# A nanobody against a Pseudoalteromonas UrcA family protein

Target, a UrcA family protein from Pseudoalteromonas: MKKMIILIASVISIGYYLNAKASQSSFKKETEVKTFSDIYYKIETSSVSIDEIIIGATEFALTMCADRSYQEALGNTVQSCNHHFKMTKDRCASYLIKNSQRFYKDKTKVTLLTERFINCVS

Starting nanobody, numbered sequentially along its chain: EVQLVESGGGLVQAGGSLRLSCAASGFTLSGGYVGWYRQAPGKQRVVVASIDFNGRLVYPDSVKGRFTISRDNAKNTVYLQMNSLKPEDTAVYYCAKGSFESGNGFHWGQGTQVTVSS

All structures and binding changes here are computed predictions, not laboratory measurements.

## Binder loops facing the target helices

Problem: Would the N54R variant be predicted to engage the target better than the starting template?

Solution: No, the template is predicted to bind better and is kept. In CDR2, binder Asn54 only grazes target Asn119, whereas arginine rests against it and hydrogen bonds to its backbone. These added contacts do not explain the decline.

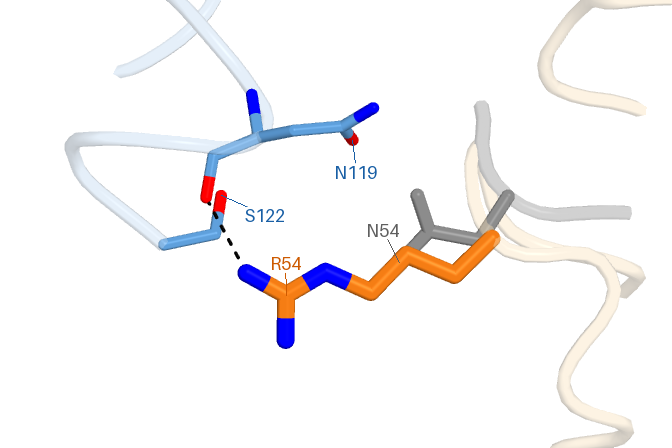
N54R beside target Asn119 and Ser122, with the old side chain gray, the new one orange and target residues blue. Only one of the repeated predictions is pictured each time, with dashes for its possible hydrogen bonds; the text follows the consensus of the predictions, so the two can differ.

Problem: Suppose F100D were present. Would predicted binding be poorer?

Solution: Yes, it is predicted to be far poorer. Binder Phe100 in CDR3 lies against target Phe60 and Thr63, and the variant cannot be placed reliably. A short, charged aspartate is probably ill suited to covering this largely nonpolar patch.

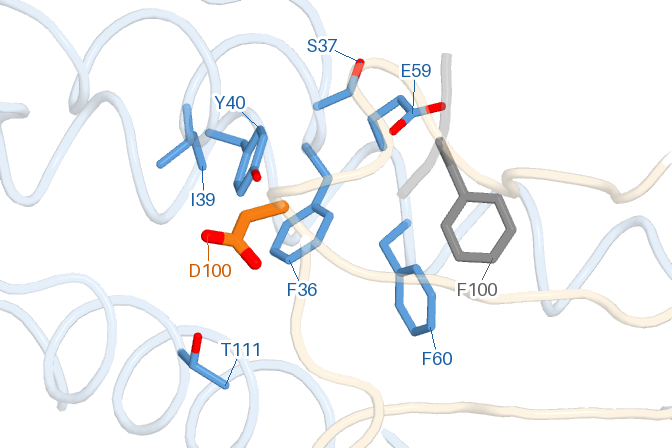
F100D, overlaid on the template's pose, with target Phe36, Ser37, Ile39, Tyr40, Glu59, Phe60 and Thr111.

Problem: Does G32H+F106R weaken the modelled interaction?

Solution: Yes, the modelled interaction weakens. Binder Gly32 in CDR1 makes a backbone hydrogen bond to target Glu115, while histidine merely brushes target Phe36, Tyr40 and Thr111. Binder Phe106 in CDR3 covers target Met64, while arginine just reaches target Thr63. The pose shifts, bringing binder Ser99 onto Thr63 and taking binder Phe100 off target Phe60. Either replacement could be responsible.

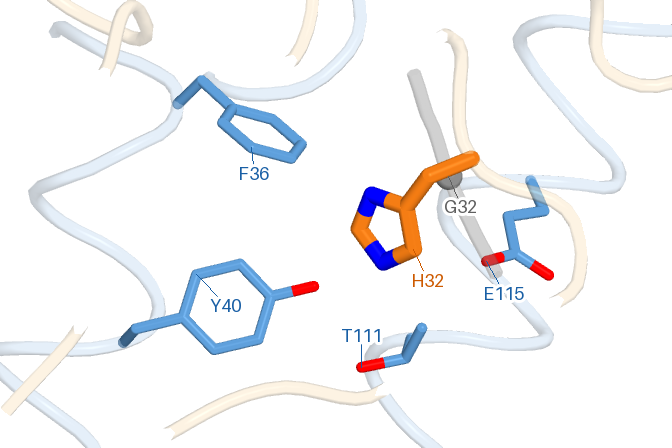
G32H with target Phe36, Tyr40, Thr111 and Glu115.

Problem: What is the predicted binding consequence of G32E+F53Y+S102M?

Solution: Greatly reduced predicted binding, with no dependable pose. In the template, binder Phe53 in CDR2 meets target Phe60, Glu115 and Ile118, while Ser102 in CDR3 has no lasting contact. Glutamate at binder position 32 might repel Glu115, or the tyrosine hydroxyl might be hard to bury.

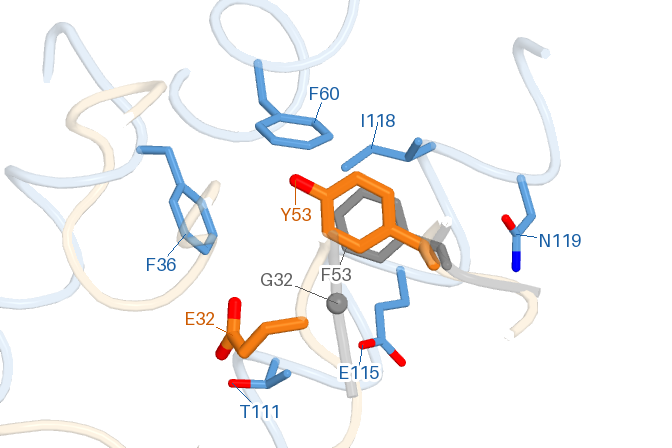
F53Y and G32E, overlaid on the template's pose, near target Phe60, Glu115 and Ile118.

Problem: Is G32R+Y33I expected to be a stronger binder?

Solution: No, it is expected to be much weaker. Binder Tyr33 in CDR1 spans target Phe60, Met64 and Tyr70, next to the backbone bond made by binder Gly32. The variant's placement is uncertain, but isoleucine may cover too little of this patch, and arginine may not fit where glycine does.

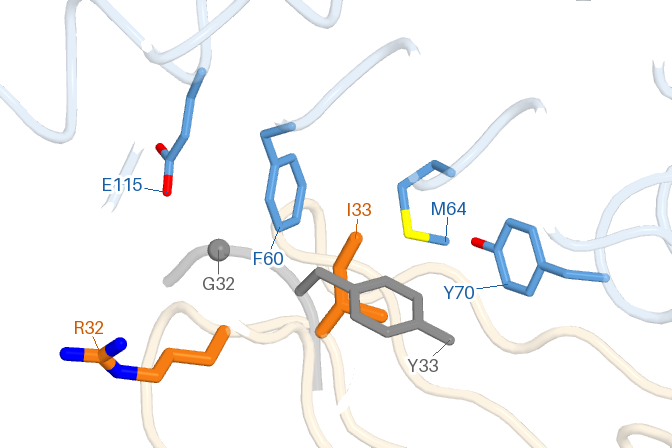
Y33I and G32R with target Phe60, Met64, Tyr70 and Glu115.

## Around target Phe60 and Glu115

Problem: Would the predictions prefer V34M+G98P+E101D over the template?

Solution: No, they favor the template by a wide margin. Binder Val34 in CDR1 has no stable contact. In CDR3, Gly98 skims target Phe36 and Phe60, and Glu101 skims target Ser37. The variant has no convincing pose, and with so little direct contact at stake, a change in loop shape is a plausible cause.

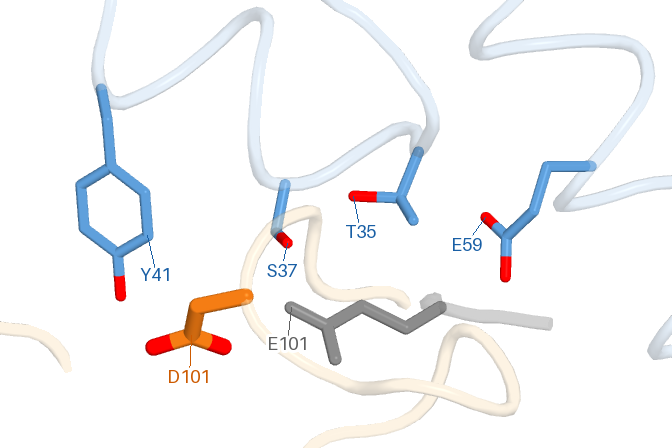
E101D, overlaid on the template's pose, with target Thr35, Ser37, Tyr41 and Glu59.

Problem: Suppose F53L+F100I+F106L were present. Would the nanobody be a poorer binder in the predictions?

Solution: Yes, a far poorer predicted binder, with no reliable placement. These binder phenylalanines together cover target Phe60, Thr63, Met64, Glu115 and Ile118. The replacements remain hydrophobic, which suggests that ring size or flatness matters in at least one position.

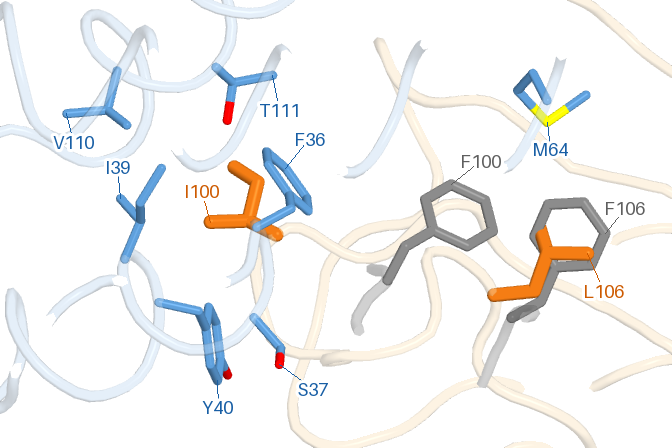
F100I and F106L, overlaid on the template's pose, near target Phe36, Tyr40, Met64 and Thr111.

Problem: Does G26E+G98E weaken the computed interaction?

Solution: Yes, the computed interaction is weaker. Binder position 26 in CDR1 has no steady contact either way. Binder Glu98 presses on target Phe60 more than glycine does, but brings negative charge near target Glu115, whose hydrogen bond with binder Gly32 disappears. Repulsion is a likely contributor.

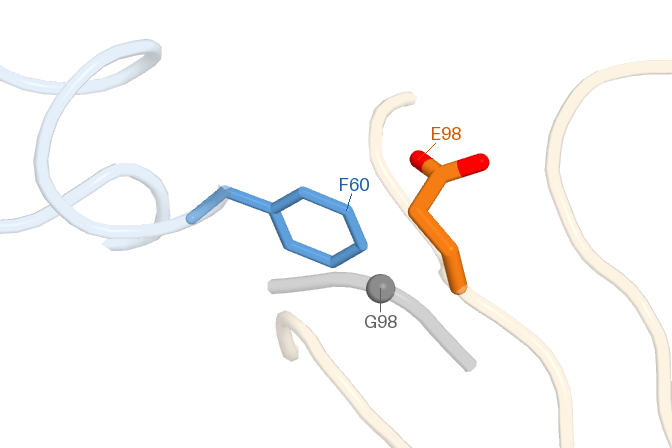
G98E with target Phe60.

Problem: How does G31P+F53R affect predicted binding?

Solution: Predicted binding is sharply reduced, and the pose is unresolved. In the template, binder Gly31 in CDR1 lightly touches target Glu115. Proline could strain that loop, while arginine at binder position 53 substitutes a charge for the ring that covers target Phe60 and Ile118.

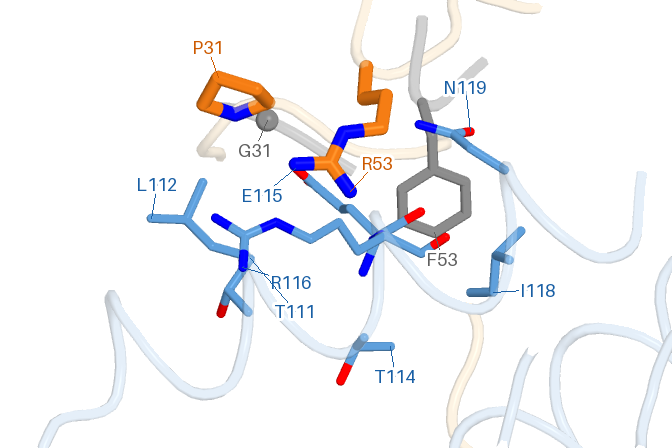
F53R and G31P, overlaid on the template's pose, near target Thr114, Glu115, Ile118 and Asn119.

Problem: Is S30T+G98P predicted to bind more strongly?

Solution: No, it is predicted to bind far more weakly. Binder Ser30 in CDR1 has no persistent contact, and Gly98 only skims the target, yet no trustworthy pose emerges. Both variants containing Pro98 fare badly, hinting that its rigid backbone distorts CDR3, though neither isolates it. The starting design is still the template.

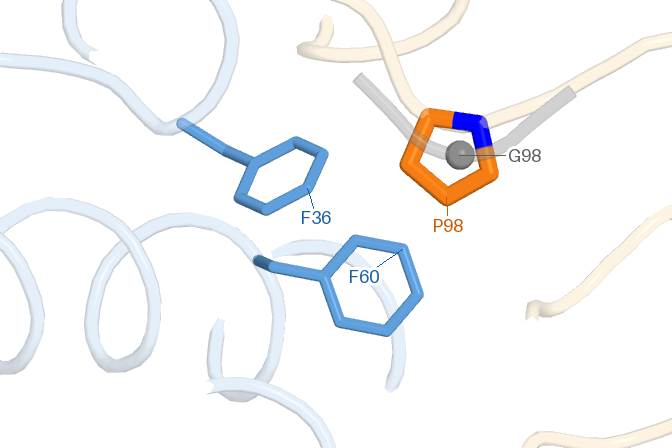
G98P, overlaid on the template's pose, with target Phe36 and Phe60.

## The target Tyr70 patch and the interface rim

Problem: Would Y33F be preferred over the template for predicted binding?

Solution: Yes, it is predicted to bind better and becomes the template. Binder Phe33 stays against target Met64 and Tyr70 but gives up tyrosine's contact with target Phe60. Only a hydroxyl is removed, so this patch probably favors a ring with no polar group to bury.

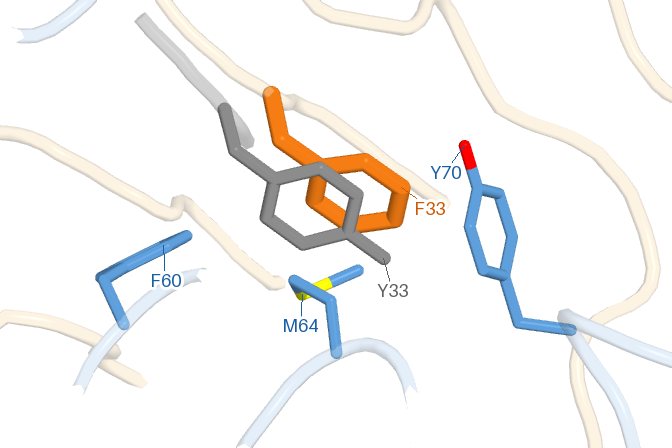
Y33F with target Phe60, Met64 and Tyr70.

Problem: Suppose E101R were added. Would modelled binding suffer?

Solution: Yes, modelled binding is poorer. In this template, binder Glu101 grazes target Tyr40 and Thr111, whereas arginine finds no consistent partner. The charge reversal may matter, but such faint contacts do not establish why.

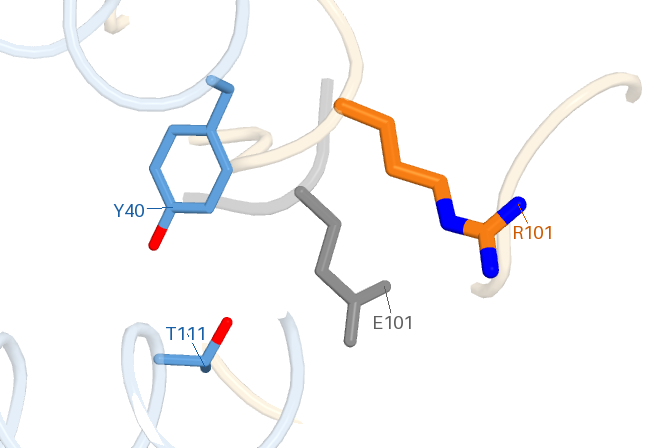
E101R with target Tyr40 and Thr111.

Problem: Does V58M+S102M+N104T weaken the predicted interaction?

Solution: Yes, it is predicted to weaken. Binder Val58 in CDR2 fits against target Ala73 and Leu74, while methionine keeps only Ala73. Binder positions 102 and 104 still just brush target Tyr40 and Ser37, respectively. Elsewhere, binder Asn54 gains a hydrogen bond to target Asn119, but binder Gly32 loses its bond to target Glu115 and binder Phe106 leaves target Phe60. Those losses may outweigh the gain.

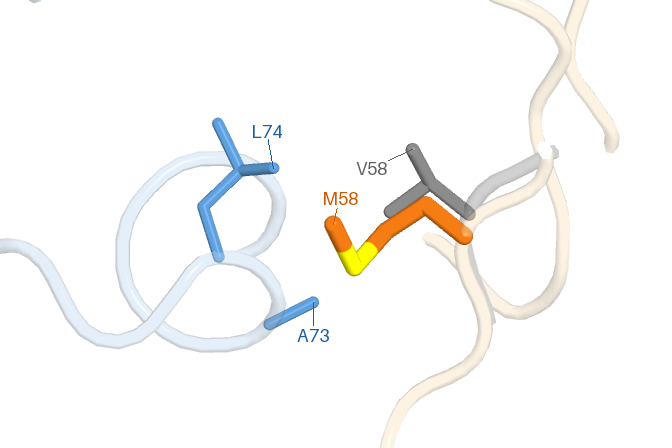
V58M with target Ala73 and Leu74.

Problem: What does S30N mean for computed binding?

Solution: Computed binding is essentially unaltered, so the template keeps Ser30. Neither small polar side chain holds a contact with the target from this CDR1 position, consistent with a neutral exchange.

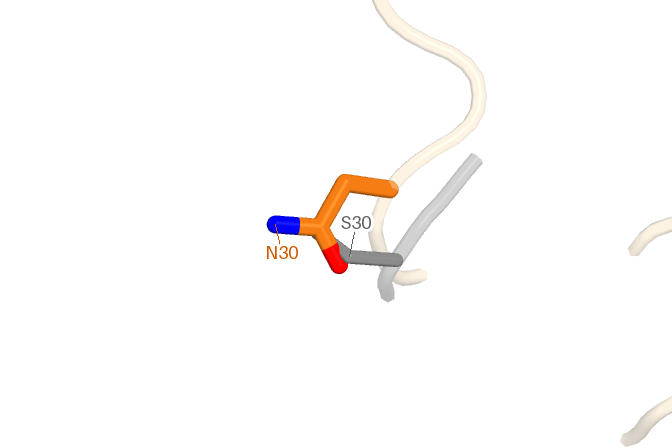
S30N, with no target residue near enough to draw.

## The face around target Phe36

Problem: Is Y59F+F100R a stronger binder in the predictions?

Solution: No, it is predicted to be weaker. Binder position 59 in CDR2 grazes target Ala73 with either ring. Binder Phe100 lies on target Phe36 and Thr111 in this template. Arginine instead meets target Phe36, Glu59, Phe60 and Thr63, with a salt bridge to Glu59, a hydrogen bond to Thr63 and a backbone hydrogen bond to target Ser37. The cost of burying charge may exceed these gains, although Y59F could also contribute.

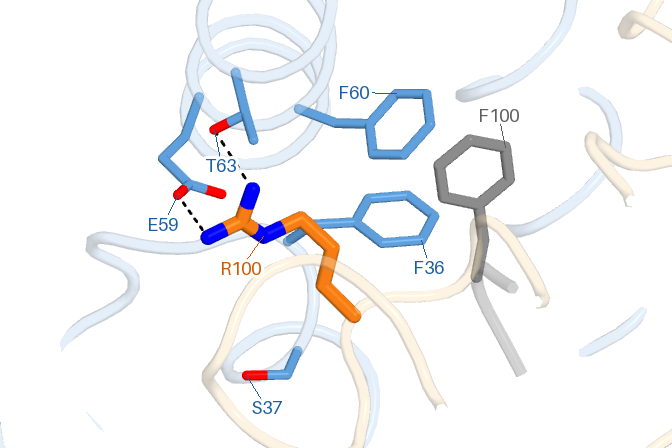
F100R, with the old binder overlaid on the new pose, beside target Phe36, Ser37, Glu59, Phe60 and Thr63.

Problem: Would N104S+G105P be expected to engage the target better than the template?

Solution: Yes, better binding is expected, and both CDR3 replacements join Y33F in the template. Binder position 104 trades a light touch on target Ser37 for one on target Phe36. Binder Gly105 hardly reaches target Phe36 and Phe60, whereas proline nestles against both and target Glu59. Its ring plausibly fills space and steadies the loop, though its effect is not separated from that of N104S.

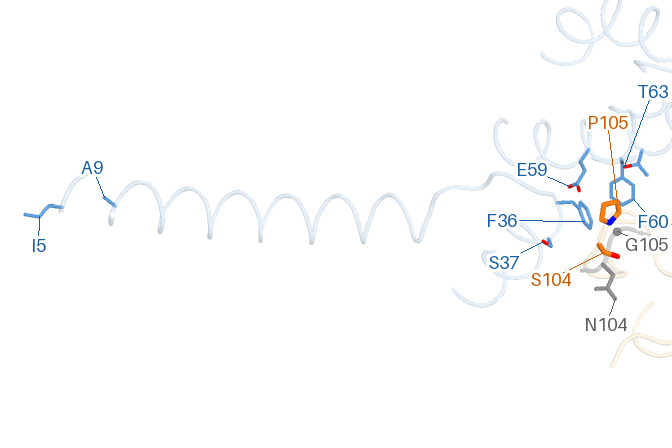
G105P and N104S near target Phe36, Ser37, Glu59, Phe60 and Thr63.

Problem: Suppose L29S+G31I+F100Y were present. Would predicted binding become poorer?

Solution: No, it is predicted to improve, and this variant becomes the template. In CDR1, Ser29 rests on target Tyr40, where Leu29 has no stable contact. Binder Ile31 turns glycine's faint touch on target Glu115 into packing against target Phe36, Phe60, Thr114 and Glu115.

Binder Phe100 in the outgoing template contacts target Phe36, Ile39, Tyr40, Ile43, Lys107, Val110 and Thr111. Tyrosine keeps Phe36 and Tyr40, touches and hydrogen bonds to target Thr114, and makes a backbone hydrogen bond to target Ser37. Target Asn119 also gains packing from binder Phe53 and a hydrogen bond from binder Asn54. Added nonpolar bulk and well-placed polar groups may be working together.

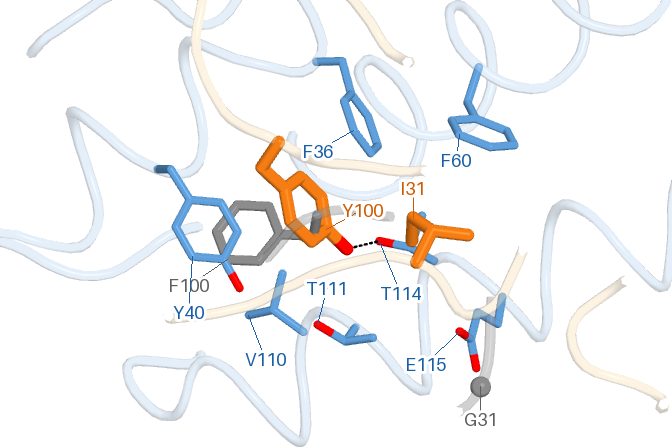
F100Y and G31I near target Phe36, Tyr40, Phe60, Thr114 and Glu115.

Problem: Does S30Y+F33R weaken the modelled interaction?

Solution: Yes, the modelled interaction weakens greatly, leaving no credible pose. Binder Ser30 only brushes target Thr111 and Glu115, while binder Phe33 covers target Met64 and Tyr70. A charge on that hydrophobic patch is the likelier cause, though the bulk of binder Tyr30 cannot be excluded.

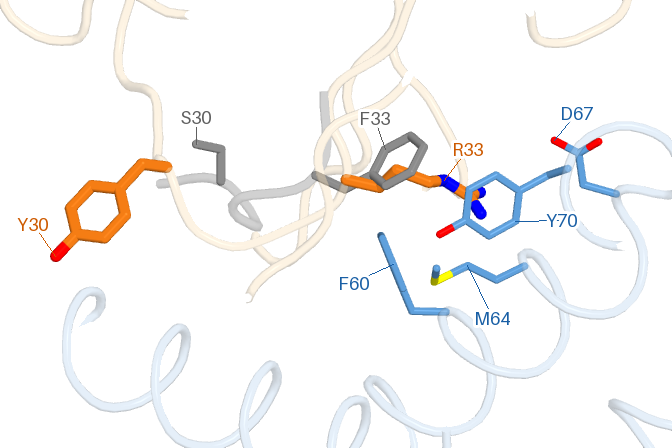
F33R and S30Y, overlaid on the template's pose, with target Phe60, Met64, Asp67 and Tyr70.

Problem: What is the predicted binding consequence of S29I+I31S+Y100F?

Solution: Reduced predicted binding, so the template stands. Binder Ile29 loses target Tyr40, and binder Ser31 retains only a slight touch on target Glu115. Binder Phe100 spreads over target Phe36, Phe60, Thr111, Thr114, Glu115 and Ile118 but lacks tyrosine's hydrogen bonds. Binder Phe53 gains target Phe60 and loses target Asn119. This supports the template's combination without showing which member matters most.

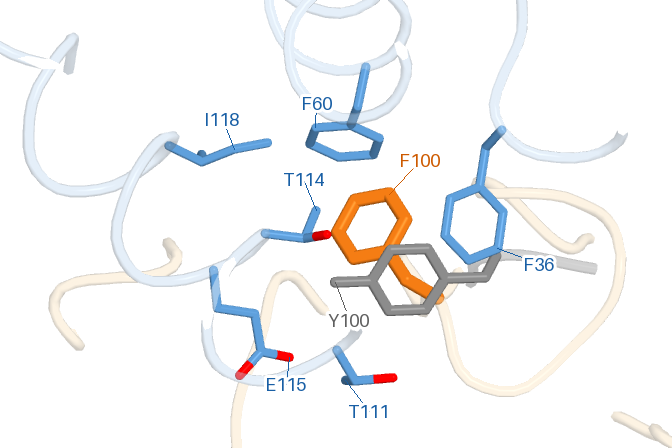
Y100F, with the old binder overlaid on the new pose, beside target Phe36, Phe60, Thr111, Thr114, Glu115 and Ile118.

## The whole interface

The best design carries L29S+G31I+Y33F+F100Y+N104S+G105P. It is predicted to bind far better than the start, with a confidently modelled interface.

Final sequence: EVQLVESGGGLVQAGGSLRLSCAASGFTSSIGFVGWYRQAPGKQRVVVASIDFNGRLVYPDSVKGRFTISRDNAKNTVYLQMNSLKPEDTAVYYCAKGSYESGSPFHWGQGTQVTVSS

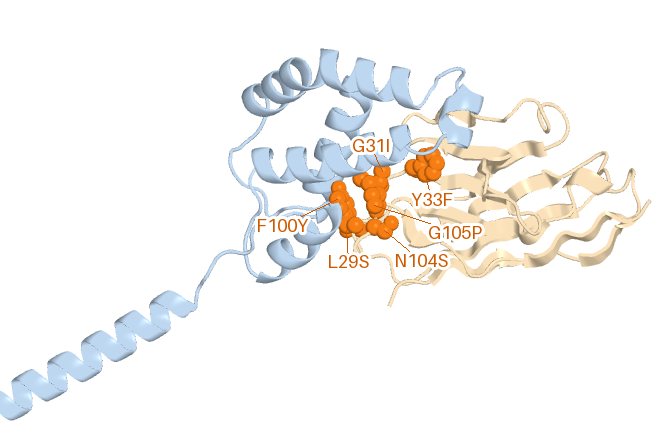
The final complex, with the target pale blue, the binder pale orange and side chains that differ from the start as orange spheres.

The predictions favor an aromatic core: binder Phe33 on target Met64 and Tyr70, binder Phe53 on target Glu115, Ile118 and Asn119, and binder Phe106 on target Phe60, Thr63 and Met64. Binder Tyr100 adds a ring against target Phe36 and Tyr40 and a hydrogen bond to target Thr114. Nonpolar Ile31 and Pro105 on the binder fill in around target Phe60, and the binder's small Ser29 meets Tyr40. Only Y33F shows its benefit alone, while the other replacements are favored in groups.

The favored designs also preserve the backbone bond from binder Gly32 to target Glu115 and keep the compact binder Val58 against target Ala73 and Leu74. Framework Tyr37, Val46 and Val47 engage target Asp67, Ser69 and Tyr70 at both start and finish, though no variant tests them.

The predictions disfavor variants that exchange the core rings for charged or smaller aliphatic side chains, enlarge binder Gly32, put proline or glutamate at binder position 98, or put arginine at binder position 54 or 101. They favor close hydrophobic fit supported by hydrogen bonds, and an extra polar contact alone is no assurance of a predicted gain.